Nanobody design against a Mesorhizobium DUF4258 domain-containing protein

Target sequence: MVRGCDWPKGQATEEIRAIARSDSLTISYKRHAIERIAERNIIMGDVLYVLKTGFVHMEPMETTRAAYKKYAMEGLCPNGGNRTLRVIVVPEKAAVFLKIVSVMWVDEVSTRAGTLNGEDDE

Starting nanobody, numbered sequentially along the chain: QVQLQESGGGLVQAGGSLRLSCAASGSLSSYLEVGWYRQAPGKEREFVAAINWRGGTAYADSVKGRFTISRDNAKNTVYLQMNSLKPEDTAVYYCAVAPLSAPLKFYWGQGTQVTVSS

Modelled complex:
Amino acid sequence: MVRGCDWPKGQATEEIRAIARSDSLTISYKRHAIERIAERNIIMGDVLYVLKTGFVHMEPMETTRAAYKKYAMEGLCPNGGNRTLRVIVVPEKAAVFLKIVSVMWVDEVSTRAGTLNGEDDE
Amino acid sequence: QVQLQESGGGLVQAGGSLRLSCAASGSLSSYLEVGWYRQAPGKEREFVAAINWRGGTAYADSVKGRFTISRDNAKNTVYLQMNSLKPEDTAVYYCAVAPLSAPLKFYWGQGTQVTVSS
């Protein structure tokens, strides 16, 4: 039985930062997340920077697994200019573990004009 | 366990060019990202350029249009072509890799000195 985390957004910020800053951190990736990172030429140092320093502003999101929540960790990053990077993660605190489900520039989501598809699958 | 060997640094006049090489001990396809960073005296190490496993590239704003990162999978080597060099490009340049496998961790080469005289 795999156990997830369920935090309100304010607590999630500090919990995810603490996991990301640990020397024991383990990260895995959904295949789509790796593909989007590569398609957008996102630097892995910037992804990790956002996980260490970002904020959870949105309410936790449901996953297809009842015990798990997704959190949108967002922030500026050293090589992203003025753009906000959003990293969608499923944390497991006891395992010091983050699963990266999706990565996106927030402005790409907000610029949908019927031809852009900003959908992030779970 | 990852071994990285940088080469190609040296002294060059402003406006000149250098090509840096980073030879990796493993297959380049086993790395999520291979990148170049640089550190000038008294400054923090900063990002220069990166190439990912699909061949996509990213550049720091300060080098865009002047530097080109590329790779040769047969030689397991990543290159940084540096053109139109400026004195502010003077630094030790480090190759870094991020492997595909967990944990996510950067591995660094020993560095190669680039000095651009005016």
């Amino acid at each position: 039985m795999v156990r997830g985390c369920d935090w309100p957004k304010g607590q999630a910020t500090e919990e995810i930062r603490a996991i990301a800053r640990s020397d024991s951190l383990t990260i895995s990736y959904k295949r789509h997340a790796i593909e989007r990172i590569a398609e957008r030429n996102i630097i892995m140092g910037d992804v990790l920077y956002v996980l260490k320093t970002g904020f959870v502003h949105m309410e936790p999101m449901e996953t297809t697994r009842a015990a798990y929540k997704k959190y949108a960790m967002e922030g500026l990053c050293p090589n992203g200019g003025n753009r906000t990077l959003r990293v969608i993660v499923v944390p497991e605190k006891a395992a010091v573990f983050l699963k990266i489900v999706s990565v996106m520039w927030v402005d790409e989501v907000s610029t949908r004009a019927g031809t852009l598809n900003g959908e992030d699958d779970e | 366990q990852v071994q990285l060997q940088e080469s190609g640094g040296g002294l060059v006049q402003a406006g000149g060019s250098l090509r840096l090489s980073c030879a990796a001990s493993g297959s380049l396809s086993s790395y999520l990202e291979v990148g170049w960073y640089r550190q000038a005296p008294g400054k923090e190490r900063e990002f220069v350029a990166a190439i990912n496993w699909r061949g996509g590239t990213a550049y720091a704003d300060s080098v865009k249009g002047r530097f080109t990162i590329s790779r040769d999978n047969a030689k397991n080597t990543v290159y940084l072509q540096m053109n139109s060099l400026k004195p502010e490009d003077t630094a030790v340049y480090y190759c870094a890799v991020a492997p595909l496998s967990a944990p996510l961790k950067f591995y660094w080469g020993q560095g190669t000195q680039v000095t651009v005289s005016s």

All structures and binding outcomes here are computer predictions, not measurements.

Trial 1. Leu32→Asp/Arg54→His/Leu104→Met came out far behind the starting sequence in the prediction and could not be placed reliably on the target. Leu32 (CDR1) had rested against the target's Ile34 and Met44, Arg54 (CDR2) against Ala38, and Leu104 (CDR3) against Ile27 and Met44. Putting aspartate's charge on a hydrophobic patch may have been costly, though the mutations were not separated.

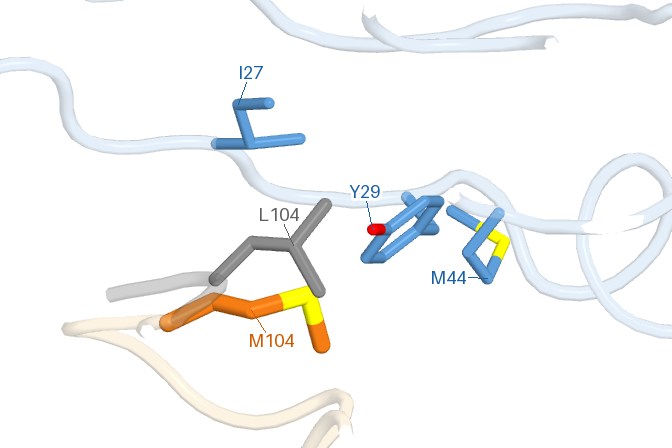
Leu104→Met overlaid on the earlier pose near target Ile27, Tyr29 and Met44, with the old side chain gray, the new one orange and target residues blue. Throughout, dashed lines are the polar contacts of just the one model drawn; the discussion ignores those that don't recur across predictions.

Trial 2. With Glu33→Trp/Gly56→Thr/Pro103→Met, the modelled interaction became much weaker, leaving no dependable pose. Glu33 in CDR1 had touched the target's Ile43 and hydrogen-bonded to its Met44 backbone, whereas Gly56 (CDR2) and Pro103 (CDR3) only grazed the surface. Tryptophan cannot accept that hydrogen bond, which was one plausible cause.

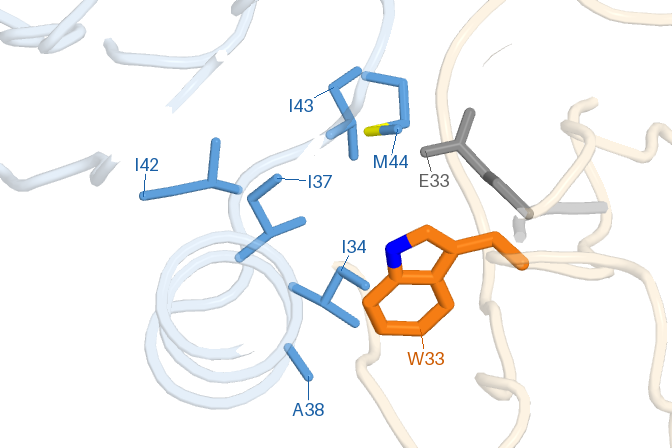
Glu33→Trp beside target Ile34, Ile43 and Met44.

Trial 3. Asn52→Phe/Gly56→His/Ala58→Ser, all in CDR2, fell far behind in the prediction, with the binder's position uncertain. Asn52 had lain against the target's Ala38 and hydrogen-bonded to its backbone, while Ala58 touched Ile43. Phenylalanine offered no polar group for that bond, and two larger side chains may have crowded the loop.

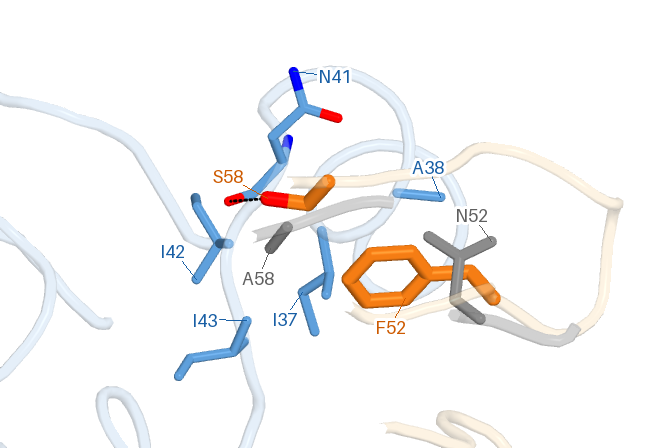
Asn52→Phe and Ala58→Ser near target Ala38, Asn41 and Ile43.

Trial 4. Trp53→Tyr strengthened the modelled interaction and was carried forward as the parent sequence. At this CDR2 position, tryptophan had contacted the target's Ile34, whereas tyrosine reached both Ile34 and Ala38. These lie one helical turn apart, and the smaller ring apparently fitted across them better.

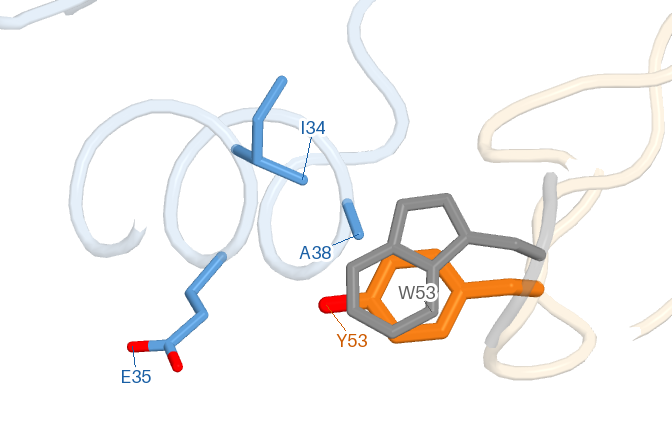
Trp53→Tyr with target Ile34, Glu35 and Ala38.

Trial 5. Leu32→Thr/Asn52→Thr/Leu100→Ile made the modelled interaction much weaker, and no trustworthy pose emerged. In the parent sequence, Leu32 touched the target's Met44, and Asn52 hydrogen-bonded to Asn41 and the Ala38 backbone. Leu100 (CDR3) met Ile34 and bonded through its backbone to Tyr29. The shorter threonines may have failed to reach their partners.

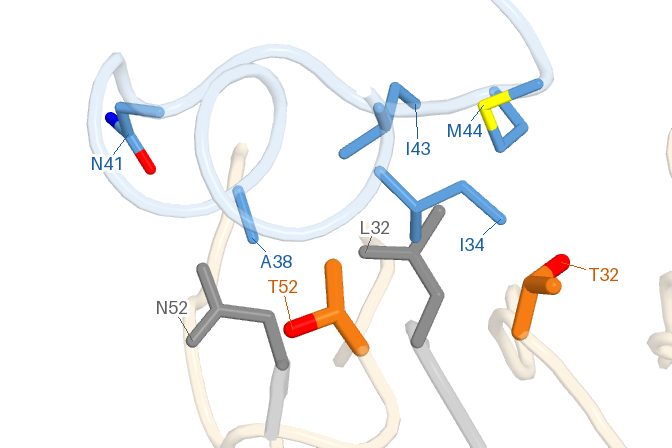
Asn52→Thr and Leu32→Thr near target Ala38, Asn41 and Met44.

Trial 6. Phe106→Trp came out behind in the prediction. Phenylalanine at this CDR3 position had covered Met44, Gly45 and Leu48 on a target helix, but tryptophan kept only Met44. With the rest of the loop as it stood, the larger ring seemed to sit less well.

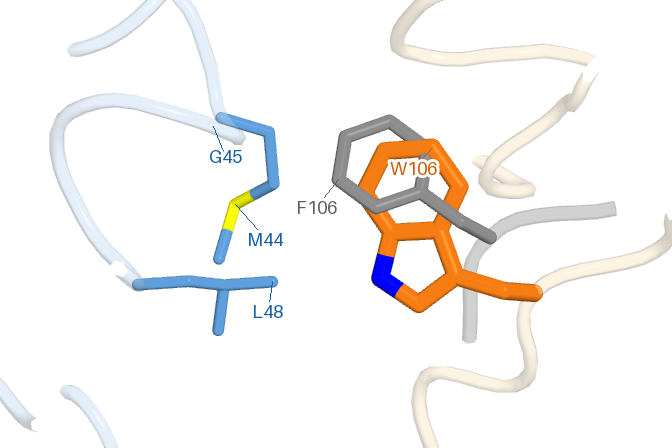
Phe106→Trp beside target Met44, Gly45 and Leu48.

Trial 7. The modelled interaction weakened with Glu33→Gln/Pro99→Asp/Pro103→Ile. Gln33 hydrogen-bonded to the backbone of the target's Ile42 and Met44 but lost glutamate's packing against Ile43 and Met44. In CDR3, Asp99 lacked proline's backbone bond to the target's Tyr29, and Ala102 left Ser28. These losses may have outweighed the gains, which included Ile103 settling against the target's Thr26.

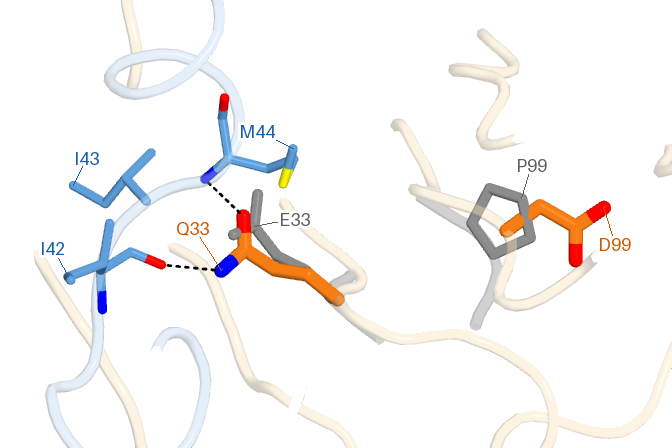
Glu33→Gln and Pro99→Asp, with target Ile42, Ile43 and Met44.

Trial 8. Glu33→Leu/Ser101→Ile/Leu104→Glu finished far behind in the prediction, without a reliable pose. Ser101 in CDR3 had made a backbone hydrogen bond to the target's Tyr29. Leu104 had paired backbones with the target's Ile27 and nestled among Ile27, Tyr29 and Met44. The variant put a charge at that hydrophobic site and removed Glu33's hydrogen-bonding group, either of which could have hurt.

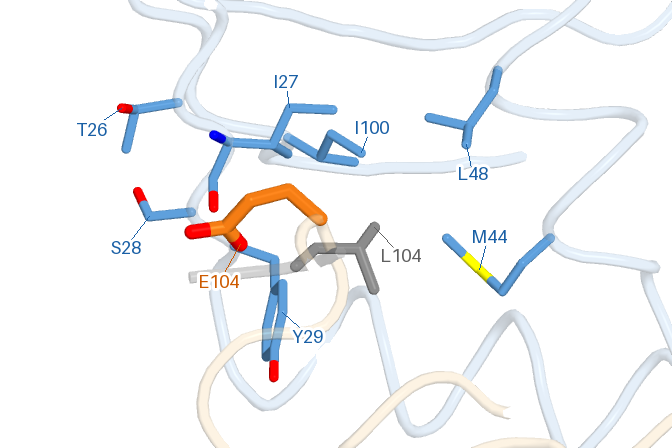
Leu104→Glu overlaid on the earlier pose near target Ile27, Tyr29 and Met44.

Trial 9. Ala102→Gly/Pro103→Ile/Phe106→Trp came out ahead in the prediction and became the parent sequence. Gly102 traded alanine's contact with the target's Ser28 for a backbone-to-backbone hydrogen bond with Ile27. Ile103 rested on the target's Thr26, and Trp106 on Met44 and Leu48, though not Gly45. Binder Leu104 also reached Leu48, while CDR3 lost several links to Tyr29. Since Trp106 alone had been unfavorable, the neighboring mutations probably let the loop settle differently.

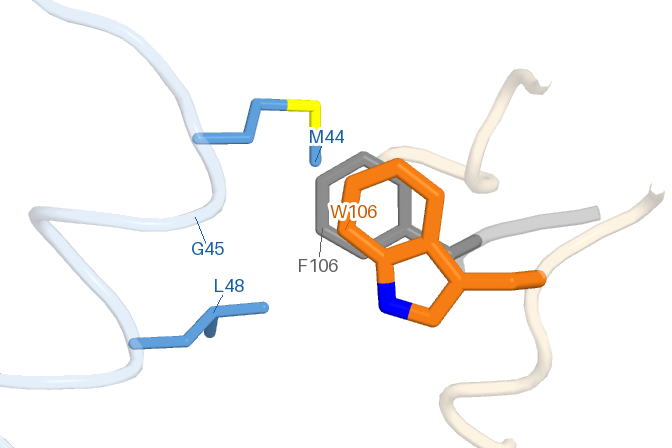
Phe106→Trp with target Met44, Gly45 and Leu48.

Trial 10. Leu100→Val/Gly102→Leu/Leu104→Glu left the modelled interaction far weaker. Val100 only brushed the target's Ile34, where leucine had covered Tyr29 and Ile34. Leu102 touched the target's Ser28 but lost the backbone bond to Ile27. Glu104 gave up leucine's packing against the target's Leu25, Ile27 and Leu48 and its backbone bond to Leu25. CDR3 thus appeared to loosen along the target strand.

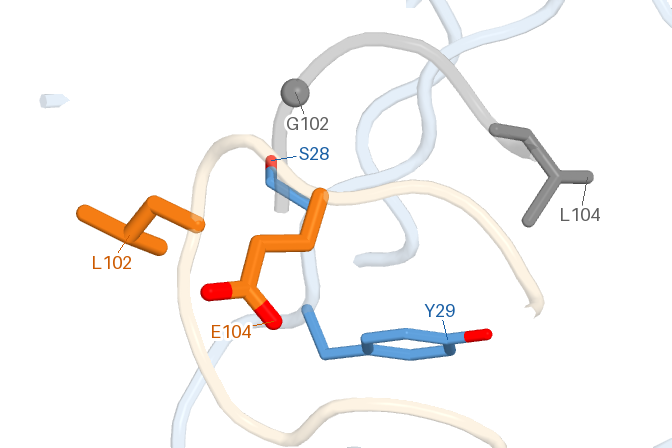
Leu104→Glu and Gly102→Leu near target Ser28 and Tyr29, with the old binder overlaid on the new pose.

Trial 11. Leu32→Phe/Pro99→Leu/Leu100→Phe landed far behind in the prediction. The binder shifted, and Phe32 met the target's Ile34 and Met44 in place of Ile37 and Met44. Leu99 found no stable partner, and Phe100 merely skimmed the target's Tyr29 and Ile34. The added bulk may have displaced the loops, since binder Tyr53 also lost Ile34 and Leu104 lost Ile27.

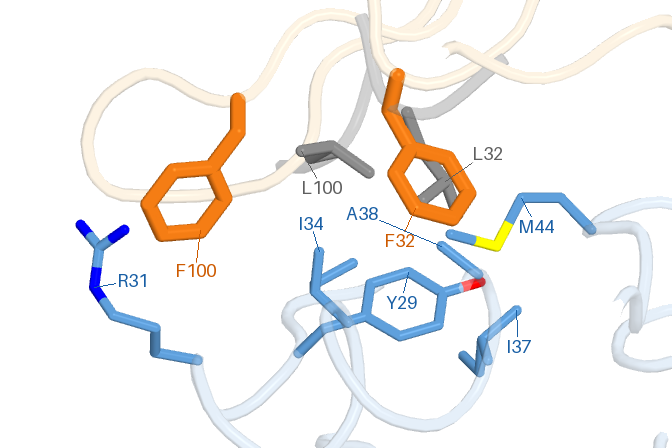
Leu32→Phe and Leu100→Phe near target Tyr29, Ile34 and Met44.

Trial 12. Leu32→Phe/Glu33→Gln/Gly102→Pro greatly weakened the modelled interaction. Phe32 extended leucine's contacts to the target's Ile34 and Ala38, but Gln33 again exchanged packing for a hydrogen bond to Ile42. Pro102, which has no backbone NH, lost glycine's bond to the target's Ile27. The wider aromatic contact apparently could not compensate.

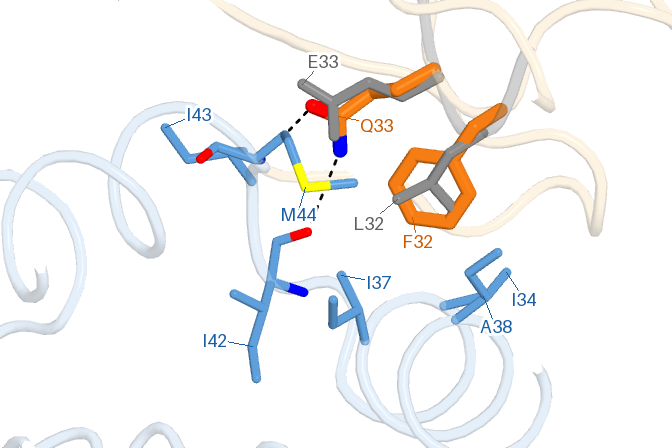
Leu32→Phe and Glu33→Gln among target Ile34, Ala38, Ile42 and Met44.

Trial 13. With Val34→Thr/Ala98→Val/Lys105→Arg, the modelled interaction grew stronger, and this became the parent sequence. Neither position 34 (CDR1) nor 105 (CDR3) held steady contact before or after, and Val98 (CDR3) only grazed the target's Tyr29 and Met44, where alanine had pressed on Met44. Elsewhere, binder Pro99 regained its backbone bond to Tyr29, and Leu104 exchanged Leu48 for Tyr29 and Met44. The benefit was probably indirect, and the contacts did not reveal which mutation supplied it.

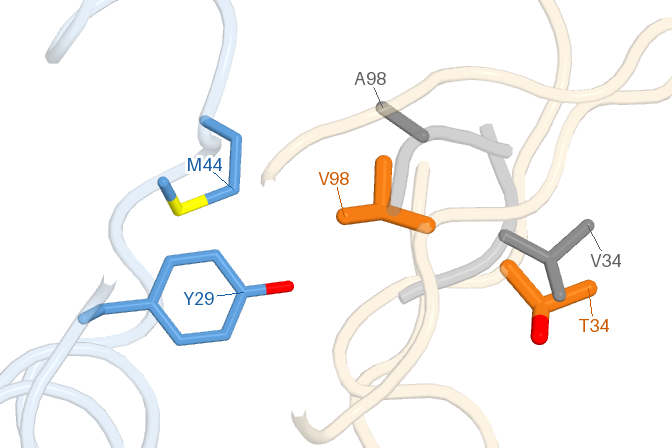
Ala98→Val and Val34→Thr, with target Tyr29 and Met44.

Trial 14. Ile103→Val came out about level in the prediction, so the parent sequence stayed. Both branched side chains lay against the target's Thr26, suggesting that isoleucine's extra carbon added little.

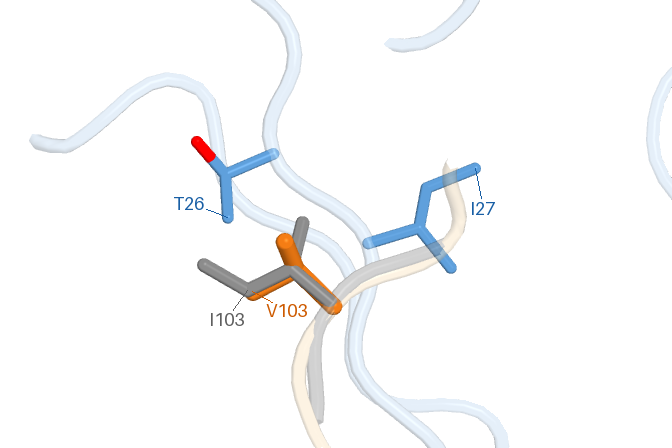
Ile103→Val beside target Thr26 and Ile27.

Trial 15. Glu33→Gln/Arg54→Leu/Trp106→Phe trailed in the prediction. Leu54 still touched the target's Ala38 but could not keep the salt bridge that Arg54 made with Glu39 in the parent sequence. Gln33 lost its packing on the target's Ile43, Phe106 missed Gly45, and binder Thr57 lost its backbone bond to Asn41. Any of these might have outweighed the hydrophobic contacts gained elsewhere.

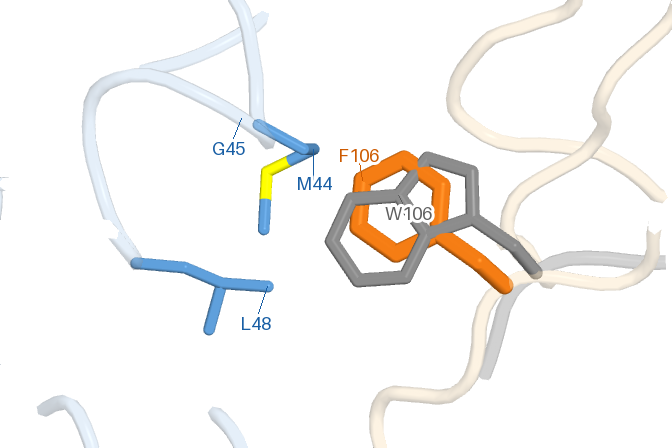
Trp106→Phe near target Met44, Gly45 and Leu48.

Trial 16. Trp106→Phe on its own weakened the modelled interaction. Tryptophan had spanned the target's Met44, Gly45 and Leu48, whereas phenylalanine missed Gly45, although binder Glu33 and Val98 gained contact with Met44. This reversed the preference seen in trial 6, suggesting that the better ring depended on the surrounding loop. In both comparisons, the favored one covered the whole patch.

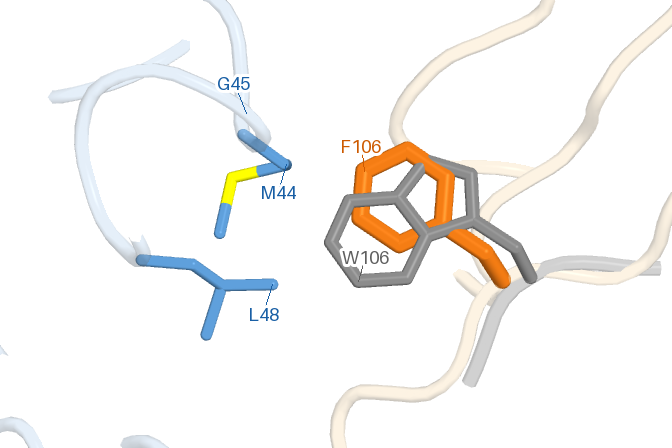
Trp106→Phe with target Met44, Gly45 and Leu48.

Trial 17. Asn52→Gly/Ser101→Leu/Gly102→Lys ended far behind in the prediction. Gly52 lost asparagine's hydrogen bonds to the target's Ala38 and Asn41, and binder Tyr53 left Ile34. Leu101 made only glancing contact. Lys102 gained a backbone bond to the target's Tyr29, but Pro99 lost its own. Removing the CDR2 anchor was a plausible cause, though it was not tested alone.

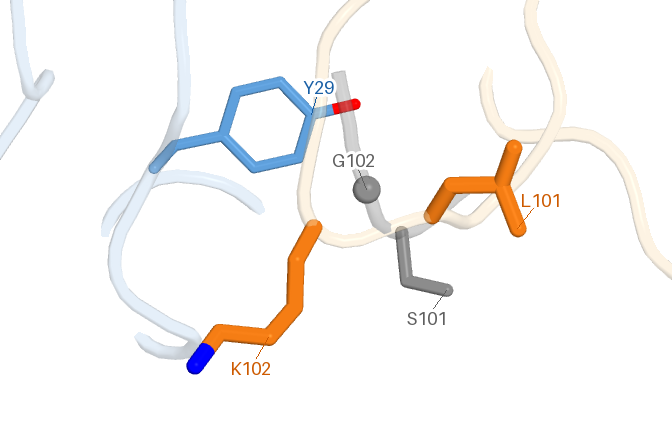
Gly102→Lys and Ser101→Leu beside target Tyr29.

The best design came from trial 13 and carried Val34→Thr/Trp53→Tyr/Ala98→Val/Ala102→Gly/Pro103→Ile/Lys105→Arg/Phe106→Trp. It was far ahead of the starting nanobody in the prediction, with a confidently modelled interface.

Final sequence: QVQLQESGGGLVQAGGSLRLSCAASGSLSSYLETGWYRQAPGKEREFVAAINYRGGTAYADSVKGRFTISRDNAKNTVYLQMNSLKPEDTAVYYCAVVPLSGILRWYWGQGTQVTVSS

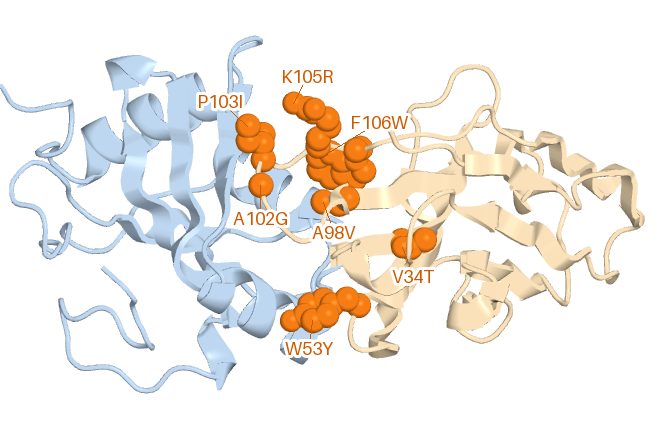
The final complex, with the target pale blue, the binder pale orange and side chains that differ from the start as orange spheres.

The predictions favored hydrophobic side chains around the target's Met44: leucines at binder positions 32 and 104, and an aromatic at 106 spanning Met44, Gly45 and Leu48, which meant tryptophan in the final loop. Along the target strand from Thr26 to Tyr29, they favored backbone hydrogen bonds from Pro99 and Leu104, a small residue at 102, and isoleucine or valine at 103. Tyr53 suited the target helix at Ile34 and Ala38, and framework Phe47 lay against the target's Ile43 and Asn79.

The preferred polar contacts ran from binder to target as follows: Glu33 to the Met44 backbone, Asn52 to Asn41 and the Ala38 backbone, Arg54 to Glu39, and the Thr57 backbone to Asn41. The predictions argued against acidic residues at binder positions 32 and 104, replacing Glu33 or Asn52, and adding bulk at 32 or 102, although all of these were tried only alongside other mutations.